# Nanobody substitutions against a Spirochaetaceae arsenate reductase

The binder covered a patch of the target made of two short strands, parts of two helices and the adjoining loops. The target was a glutaredoxin-family arsenate reductase from Spirochaetaceae (the sequence may be one domain of it), and the binder was a 112-residue nanobody.

Target sequence: MIPQIIGTKKSAAFRRCLRFCKERGITVQERDLYAQPLQPGELDTIAAGCGGMEALIDTDSKSYRQRGFAWMDYDPREELLEDPGLLRQPLVRCDRGVCLDPGEAELKKLLL

Starting nanobody: EVQLVESGGGLVQAGGSLRLSCVASGIIPSGSTIAWYRQPPGNERDWVATINVGGTYYADSVKGRFTVSRDNAKNTLYLQMNSLEPEDTATYYCWDWSNNIWGQGTLVTVSS

Predicted complex (target, then binder):
């Protein structure tokens, strides 16, 4: 399948990943989570490949800080389904595997 | 078709160690995402650990005690389990995230 680069347009990391692919002629499917949210089963599968639901949470995100999650119990799965801004990004997914916020070395292993 | 075979299970006393192996019958790309799960008697499968291009990830209940590694030359994934507790008693499975393939499992029993 064509690799998916998943995130939000405001993320600098998401844009850097797209540029990496463009510069190398790698055809990818760009997915903006505000336009095309993750489905529950899809999120479950991604979490299993990335170290669990809590590993998907970006604790430095504006959404995380505004909700005060550092000081309360919350359900990561339910919150990620509701607010894509909580997701660590970009998420890169292809036939070989999945990786959260990959660097250049990880992108080469996954996409090349 | 890729098949996964786990081995290394057995009976061990609390505080002991075991190393599980997961051998693939076909070539698994170095960028593959592979996980360990466990199913305690009478319970659902629980995620234990994942390895992907980004690194290794562990459930909180095993962090610091379990280590996953892979030997690409032998097409084998390992789970080193230290400081075993009776609550670690389960059938342990390896799972190829990319192909959705499970092994047959290997039983680990930890006696008090």

All structures and binding effects described here were computed, not measured. Residues are numbered sequentially along each chain, not by an antibody scheme. Each mutant was made from the best design so far, the incumbent, and compared with it. All substitutions were in the binder.

## 1. T33N

The CDR1 substitution T33N was predicted to be harmful. Binder T33 had rested against target G49 and V98 and hydrogen-bonded to the V98 backbone, whereas the mutant could not be docked with confidence. Asparagine also forms hydrogen bonds, but its longer, flat amide may have fitted poorly so near the target's main chain.

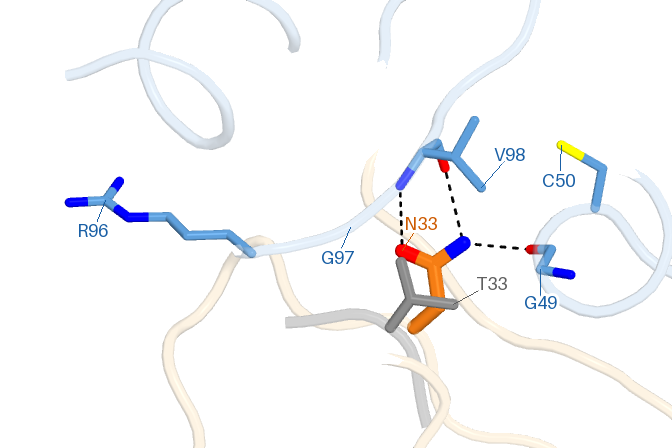
T33N near target G49, G97 and V98, with the old side chain in gray, the new one in orange and target residues in blue. Each close-up shows one of several predicted models, with close polar atoms joined by dashes; the text counts only contacts that most of the models share.

## 2. S32Q, T33S, W97F

With S32Q and T33S in CDR1 and W97F in CDR3, predicted affinity was lower, and no reliable complex emerged. Binder S32 had only grazed target R96. Binder W97 had lain across target T45, G49, R93, G97 and V98, hydrogen-bonding to the T45 backbone. Serine at 33 kept a hydroxyl but lacked threonine's methyl for packing; the loss could not be assigned to any one change.

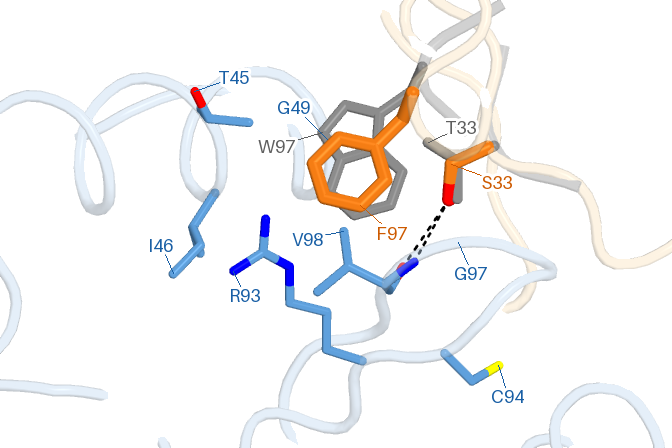
W97F and T33S near target T45, G49, R93, G97 and V98.

## 3. S32L

S32L was predicted to bind better and became the incumbent. Where serine had made marginal contact, leucine packed against target R96, and the two residues' backbones formed a hydrogen bond. Arginine's long hydrocarbon stem can partner a nonpolar side chain, and that contact may have settled CDR1 against the target's loop.

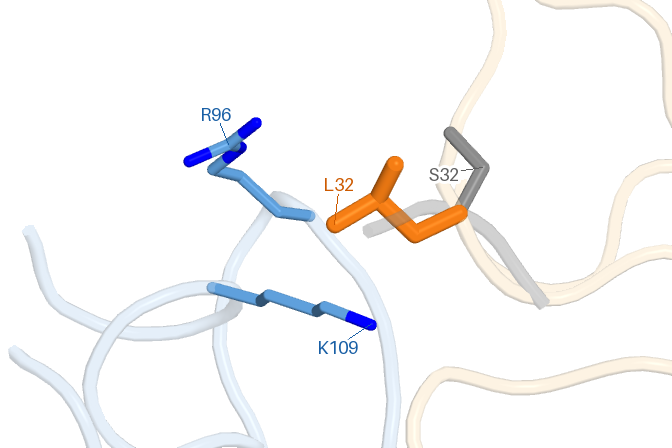
S32L beside target R96 and K109.

## 4. T33I, V53E

Combining T33I with V53E in CDR2 made the nanobody far less likely to bind, by the model, and left its placement uncertain. Isoleucine removed the hydroxyl at 33. Binder V53 had nestled among target C99, E106, K109 and L110, so glutamate would have put a charge into a partly nonpolar site beside E106. Either change could have been responsible.

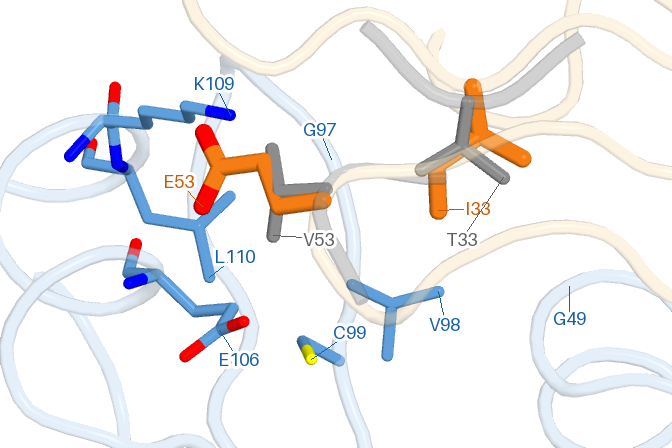
T33I and V53E, superposed on the earlier design's pose, near target G49, V98, C99, E106, K109 and L110.

## 5. Y57R

Y57R, in CDR2, ranked worse. The tyrosine had covered target C50 and G51; arginine gave this up and brought a positive charge near target R88. Binder Y37 and W95 gained some packing, but T33 lost its packing on target V98, and W97 and S98 lost hydrogen bonds to the target backbone. Binder D60 also came near the like-charged target E54. A neutral ring probably suited this flat, glycine-rich stretch better.

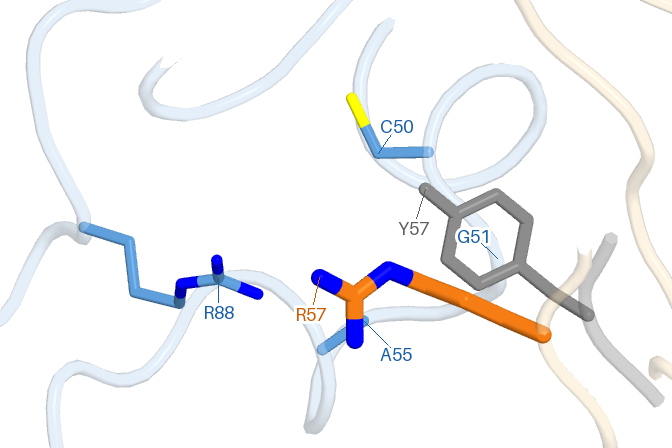
Y57R near target C50, G51 and R88.

## 6. T50Q

Predicted affinity fell sharply with T50Q in CDR2. Binder T50 had hydrogen-bonded to the backbone of target A48 and sat against G49, and the mutant gave no dependable binding geometry. Alanine and glycine let a partner approach closely, which may have left no room for glutamine's length.

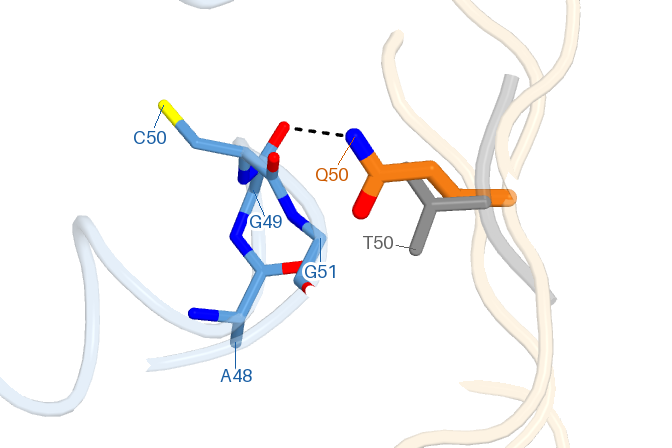
T50Q facing target A48, G49, C50 and G51.

## 7. L32Y

L32Y was predicted to bind worse. Tyrosine still leaned on target R96, but the hydrogen bond between their backbones disappeared, as did the packing of binder T33 on target V98. The larger, rigid ring may have nudged CDR1 out of position.

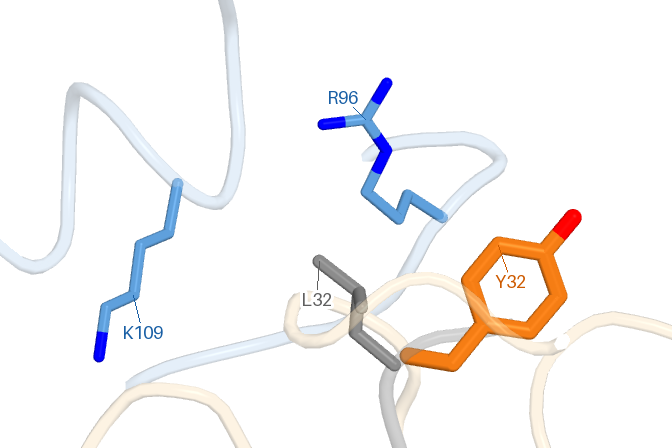
L32Y beside target R96 and K109.

## 8. Y57R, W97M, S98G

The mutant carrying Y57R, W97M and S98G ranked far worse, with no convincing complex. It removed the ring covering target C50 and G51, the ring spanning target T45 to V98 across the interface, and the serine that hydrogen-bonded to the backbones of target D95 and G97. Y57R had already been unfavorable alone. Methionine and glycine may also have loosened CDR3, but their effects were not separated.

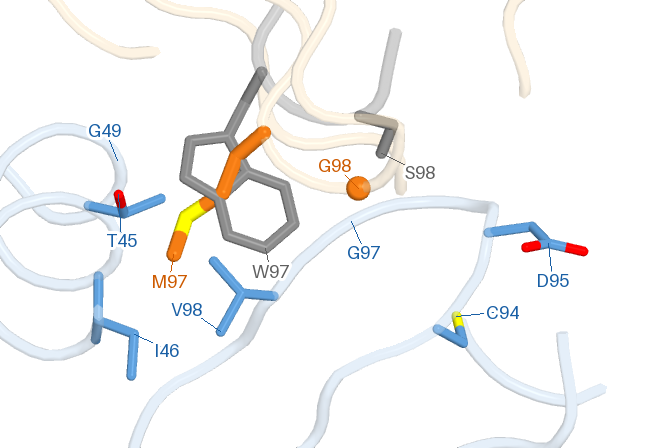
W97M and S98G near target T45, G49, D95, G97 and V98.

## 9. T50I

By the model, T50I made binding less likely. Isoleucine stayed against target G49 but lost the hydrogen bond to the A48 backbone, and binder Y57 came away from target C50 and G51. Both side chains branch at the same carbon, so the result suggested that threonine's hydroxyl, its smaller size, or both mattered.

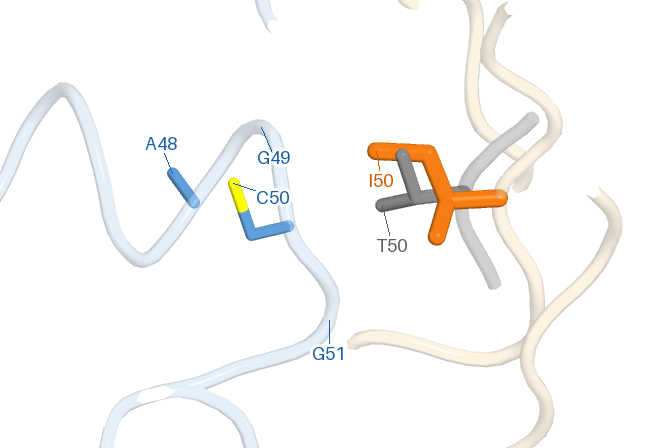
T50I facing target A48, G49, C50 and G51.

## 10. L32R

L32R ranked worse. Arginine still packed against target R96 and hydrogen-bonded to its backbone, while the main-chain pairing with R96 passed from binder residue 32 to T33. Binder D60 again approached target E54. Since so much was retained, the contacts did not clearly explain the drop, though these two neighboring acidic residues may have contributed.

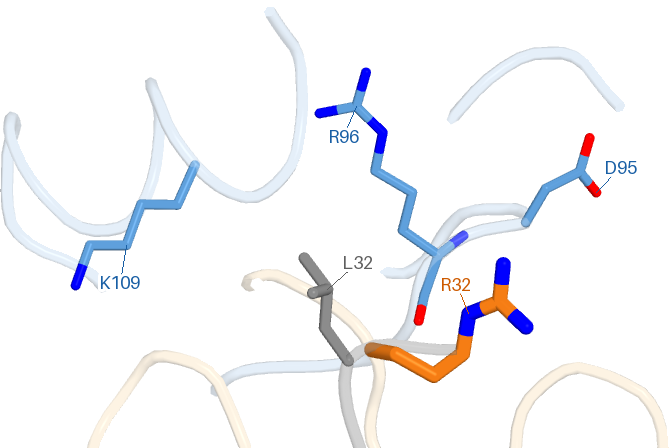
L32R near target D95, R96 and K109.

## 11. L32P, T33E

Together, L32P and T33E were predicted to be very harmful, and the model found no trustworthy placement. Proline lacks a backbone NH and restricts the main chain, which could have disrupted the pairing with target R96. Glutamate would have crowded a charge into the site at target G49 and V98. The two effects could not be told apart.

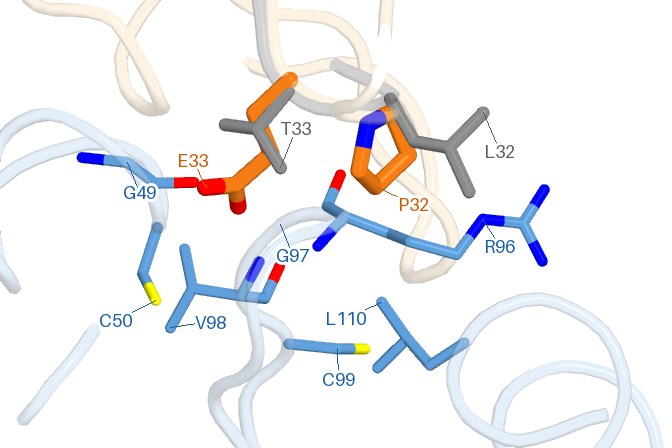
L32P and T33E, overlaid on the earlier design's pose, near target G49, R96, G97 and V98.

## 12. T33V, S98P

T33V with S98P was predicted to bind much worse, again without a well-defined complex. Valine resembles threonine in shape but has no hydroxyl to offer the backbone of target V98. Proline removed the serine that had bonded to target D95 and G97 and may have bent CDR3. Neither was tested alone.

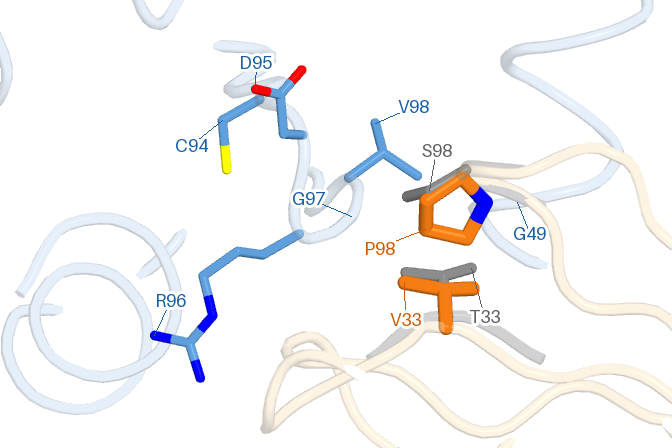
T33V and S98P, superposed on the earlier design's pose, near target G49, D95, G97 and V98.

## 13. W97F

On its own, W97F was predicted to be helpful, and it was carried forward. Phenylalanine lost the hydrogen bond to the backbone of target T45 but kept the packing on T45, G49, R93, G97 and V98. Binder Y37 now reached target A48, and binder W95 reached T45, so the smaller ring may have allowed a closer fit. W97F had also been in the lower-ranked mutant 2, a reminder that a combination can hide a useful substitution.

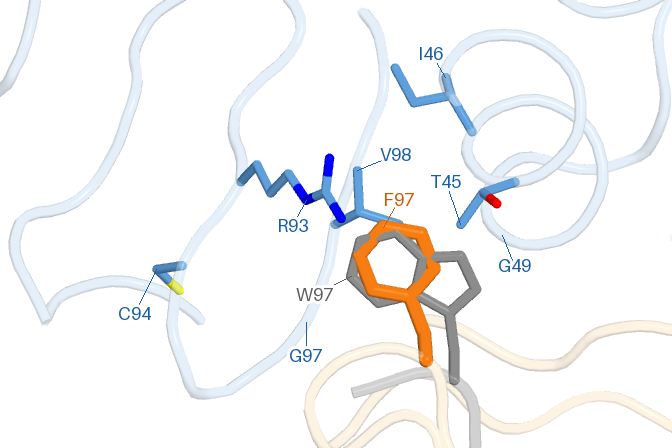
W97F among target T45, G49, R93, G97 and V98.

## 14. I34R, G54K, Y57F

Predicted affinity was higher with I34R, G54K and Y57F, and all three entered the incumbent. Binder residue 34 had no persistent target contact before or after. Binder G54 had only brushed target C99 and E106; lysine packed against both and hydrogen-bonded to the backbones of L100 and D101, despite lying near the positive R88. Binder F57 kept target G51 but not C50.

Elsewhere, binder W95 replaced F97 against target G49, and binder S98 lost contacts with target C94 and D95. The lysine's reach toward an acidic region was a plausible source of the gain, but this mutant did not isolate it.

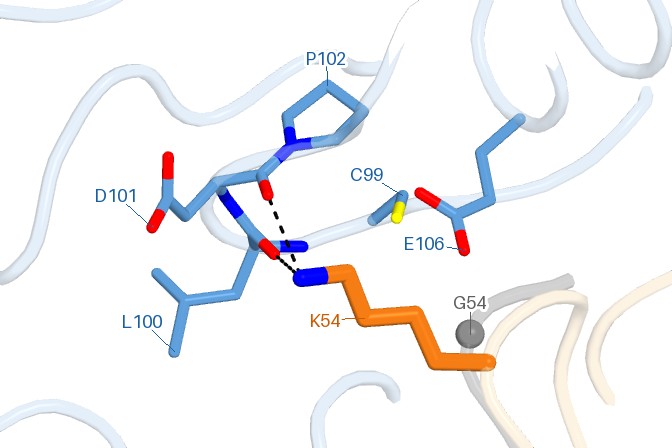
G54K near target C99, L100, D101 and E106.

## 15. V53L, S98A

The pair V53L and S98A ranked better and was kept. Leucine stayed against target E106, K109 and L110 but left C99. Alanine traded serine's hydrogen bonds to the target D95 and G97 backbones for packing on D95 and R96. Binder K54 gained a salt bridge with target E106 and binder F97 regained G49, while binder L32 lost touch with K109. The interface may have settled more snugly, though neither substitution could be credited alone.

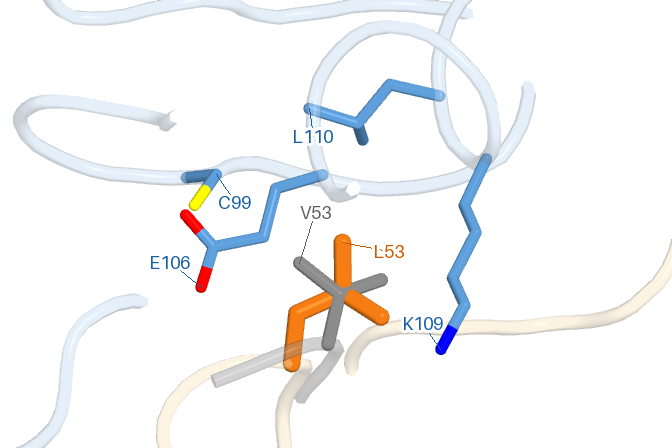
V53L among target C99, E106, K109 and L110.

## 16. T50D

With T50D, the nanobody was far less likely to bind, by the model, and could not be positioned reliably. Threonine can donate a hydrogen bond to a backbone carbonyl, presumably that of target A48. Aspartate normally cannot, and its charge would be costly to bury against G49. Together with T50Q and T50I, this pointed to a site suited to a small, neutral donor.

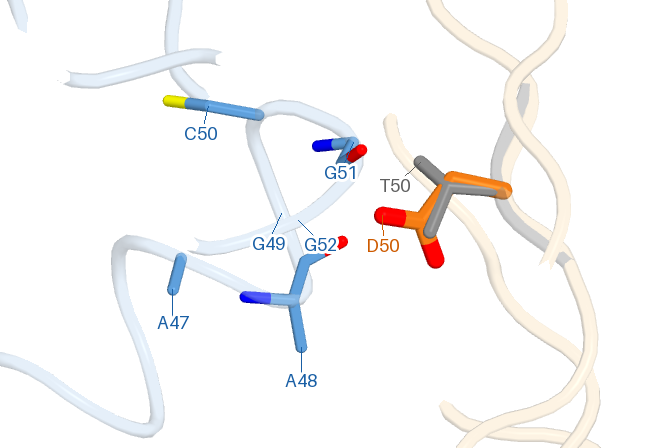
T50D, overlaid on the earlier design's pose, facing target A48, G49, C50 and G51.

## 17. K54H

K54H was predicted to bind far worse and yielded no credible complex. The lysine had packed on target C99 and E106, hydrogen-bonded to the D101 backbone and formed a salt bridge with E106. Histidine is shorter, stiffer and mostly uncharged at neutral pH, so it probably could not reproduce these interactions.

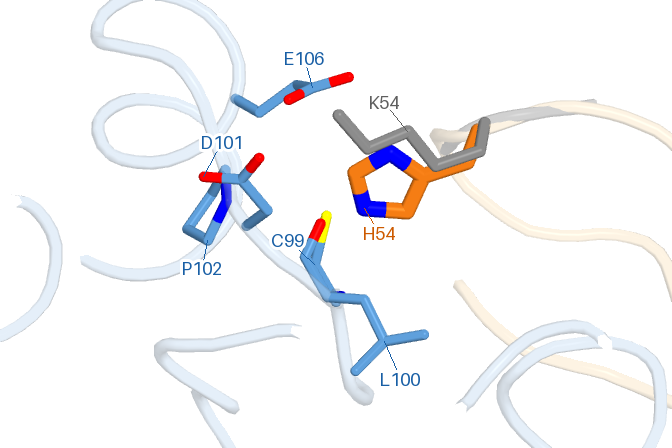
K54H, superposed on the earlier design's pose, near target C99, D101 and E106.

## The best design

Mutant 15 was the best overall. It carried S32L, I34R, V53L, G54K, Y57F, W97F and S98A, ranked far better than the starting nanobody, and had a confidently predicted interface.

Final nanobody: EVQLVESGGGLVQAGGSLRLSCVASGIIPSGLTRAWYRQPPGNERDWVATINLKGTFYADSVKGRFTVSRDNAKNTLYLQMNSLEPEDTATYYCWDFANNIWGQGTLVTVSS

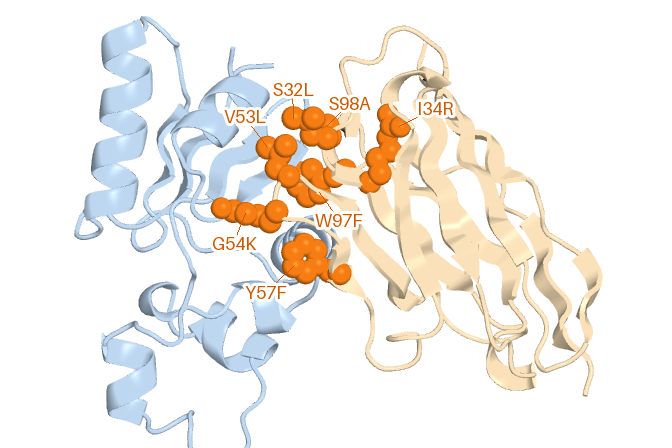
The whole final complex, with the target in pale blue, the binder in pale orange and side chains that differ from the start as orange spheres.

## What the target wants from a binder

The predictions favored small, neutral hydrogen-bonding side chains against the target's exposed main chain: binder T50 at target A48 and G49, and binder T33 at target V98. Every mutant altering either threonine ranked worse, although only asparagine was tested alone at 33. Binder N52 also hydrogen-bonded to the target G49 backbone but was never varied.

Around that core, the predictions favored nonpolar packing. Phenylalanine beat tryptophan at binder 97, against target T45, G49, R93, G97 and V98, and leucine beat serine, tyrosine and arginine at 32, beside target R96. A ring suited binder 57, over target G51. Leucine at 53 and alanine at 98 were supported only as a pair. At binder 54, the model preferred lysine, long and positive, reaching target D101 and E106.

The predictions argued against larger or charged residues at binder 50, arginine at 57 and histidine at 54. Proline at 32 or 98 and glutamate at 33 or 53 also looked worth avoiding, though they appeared only in combinations.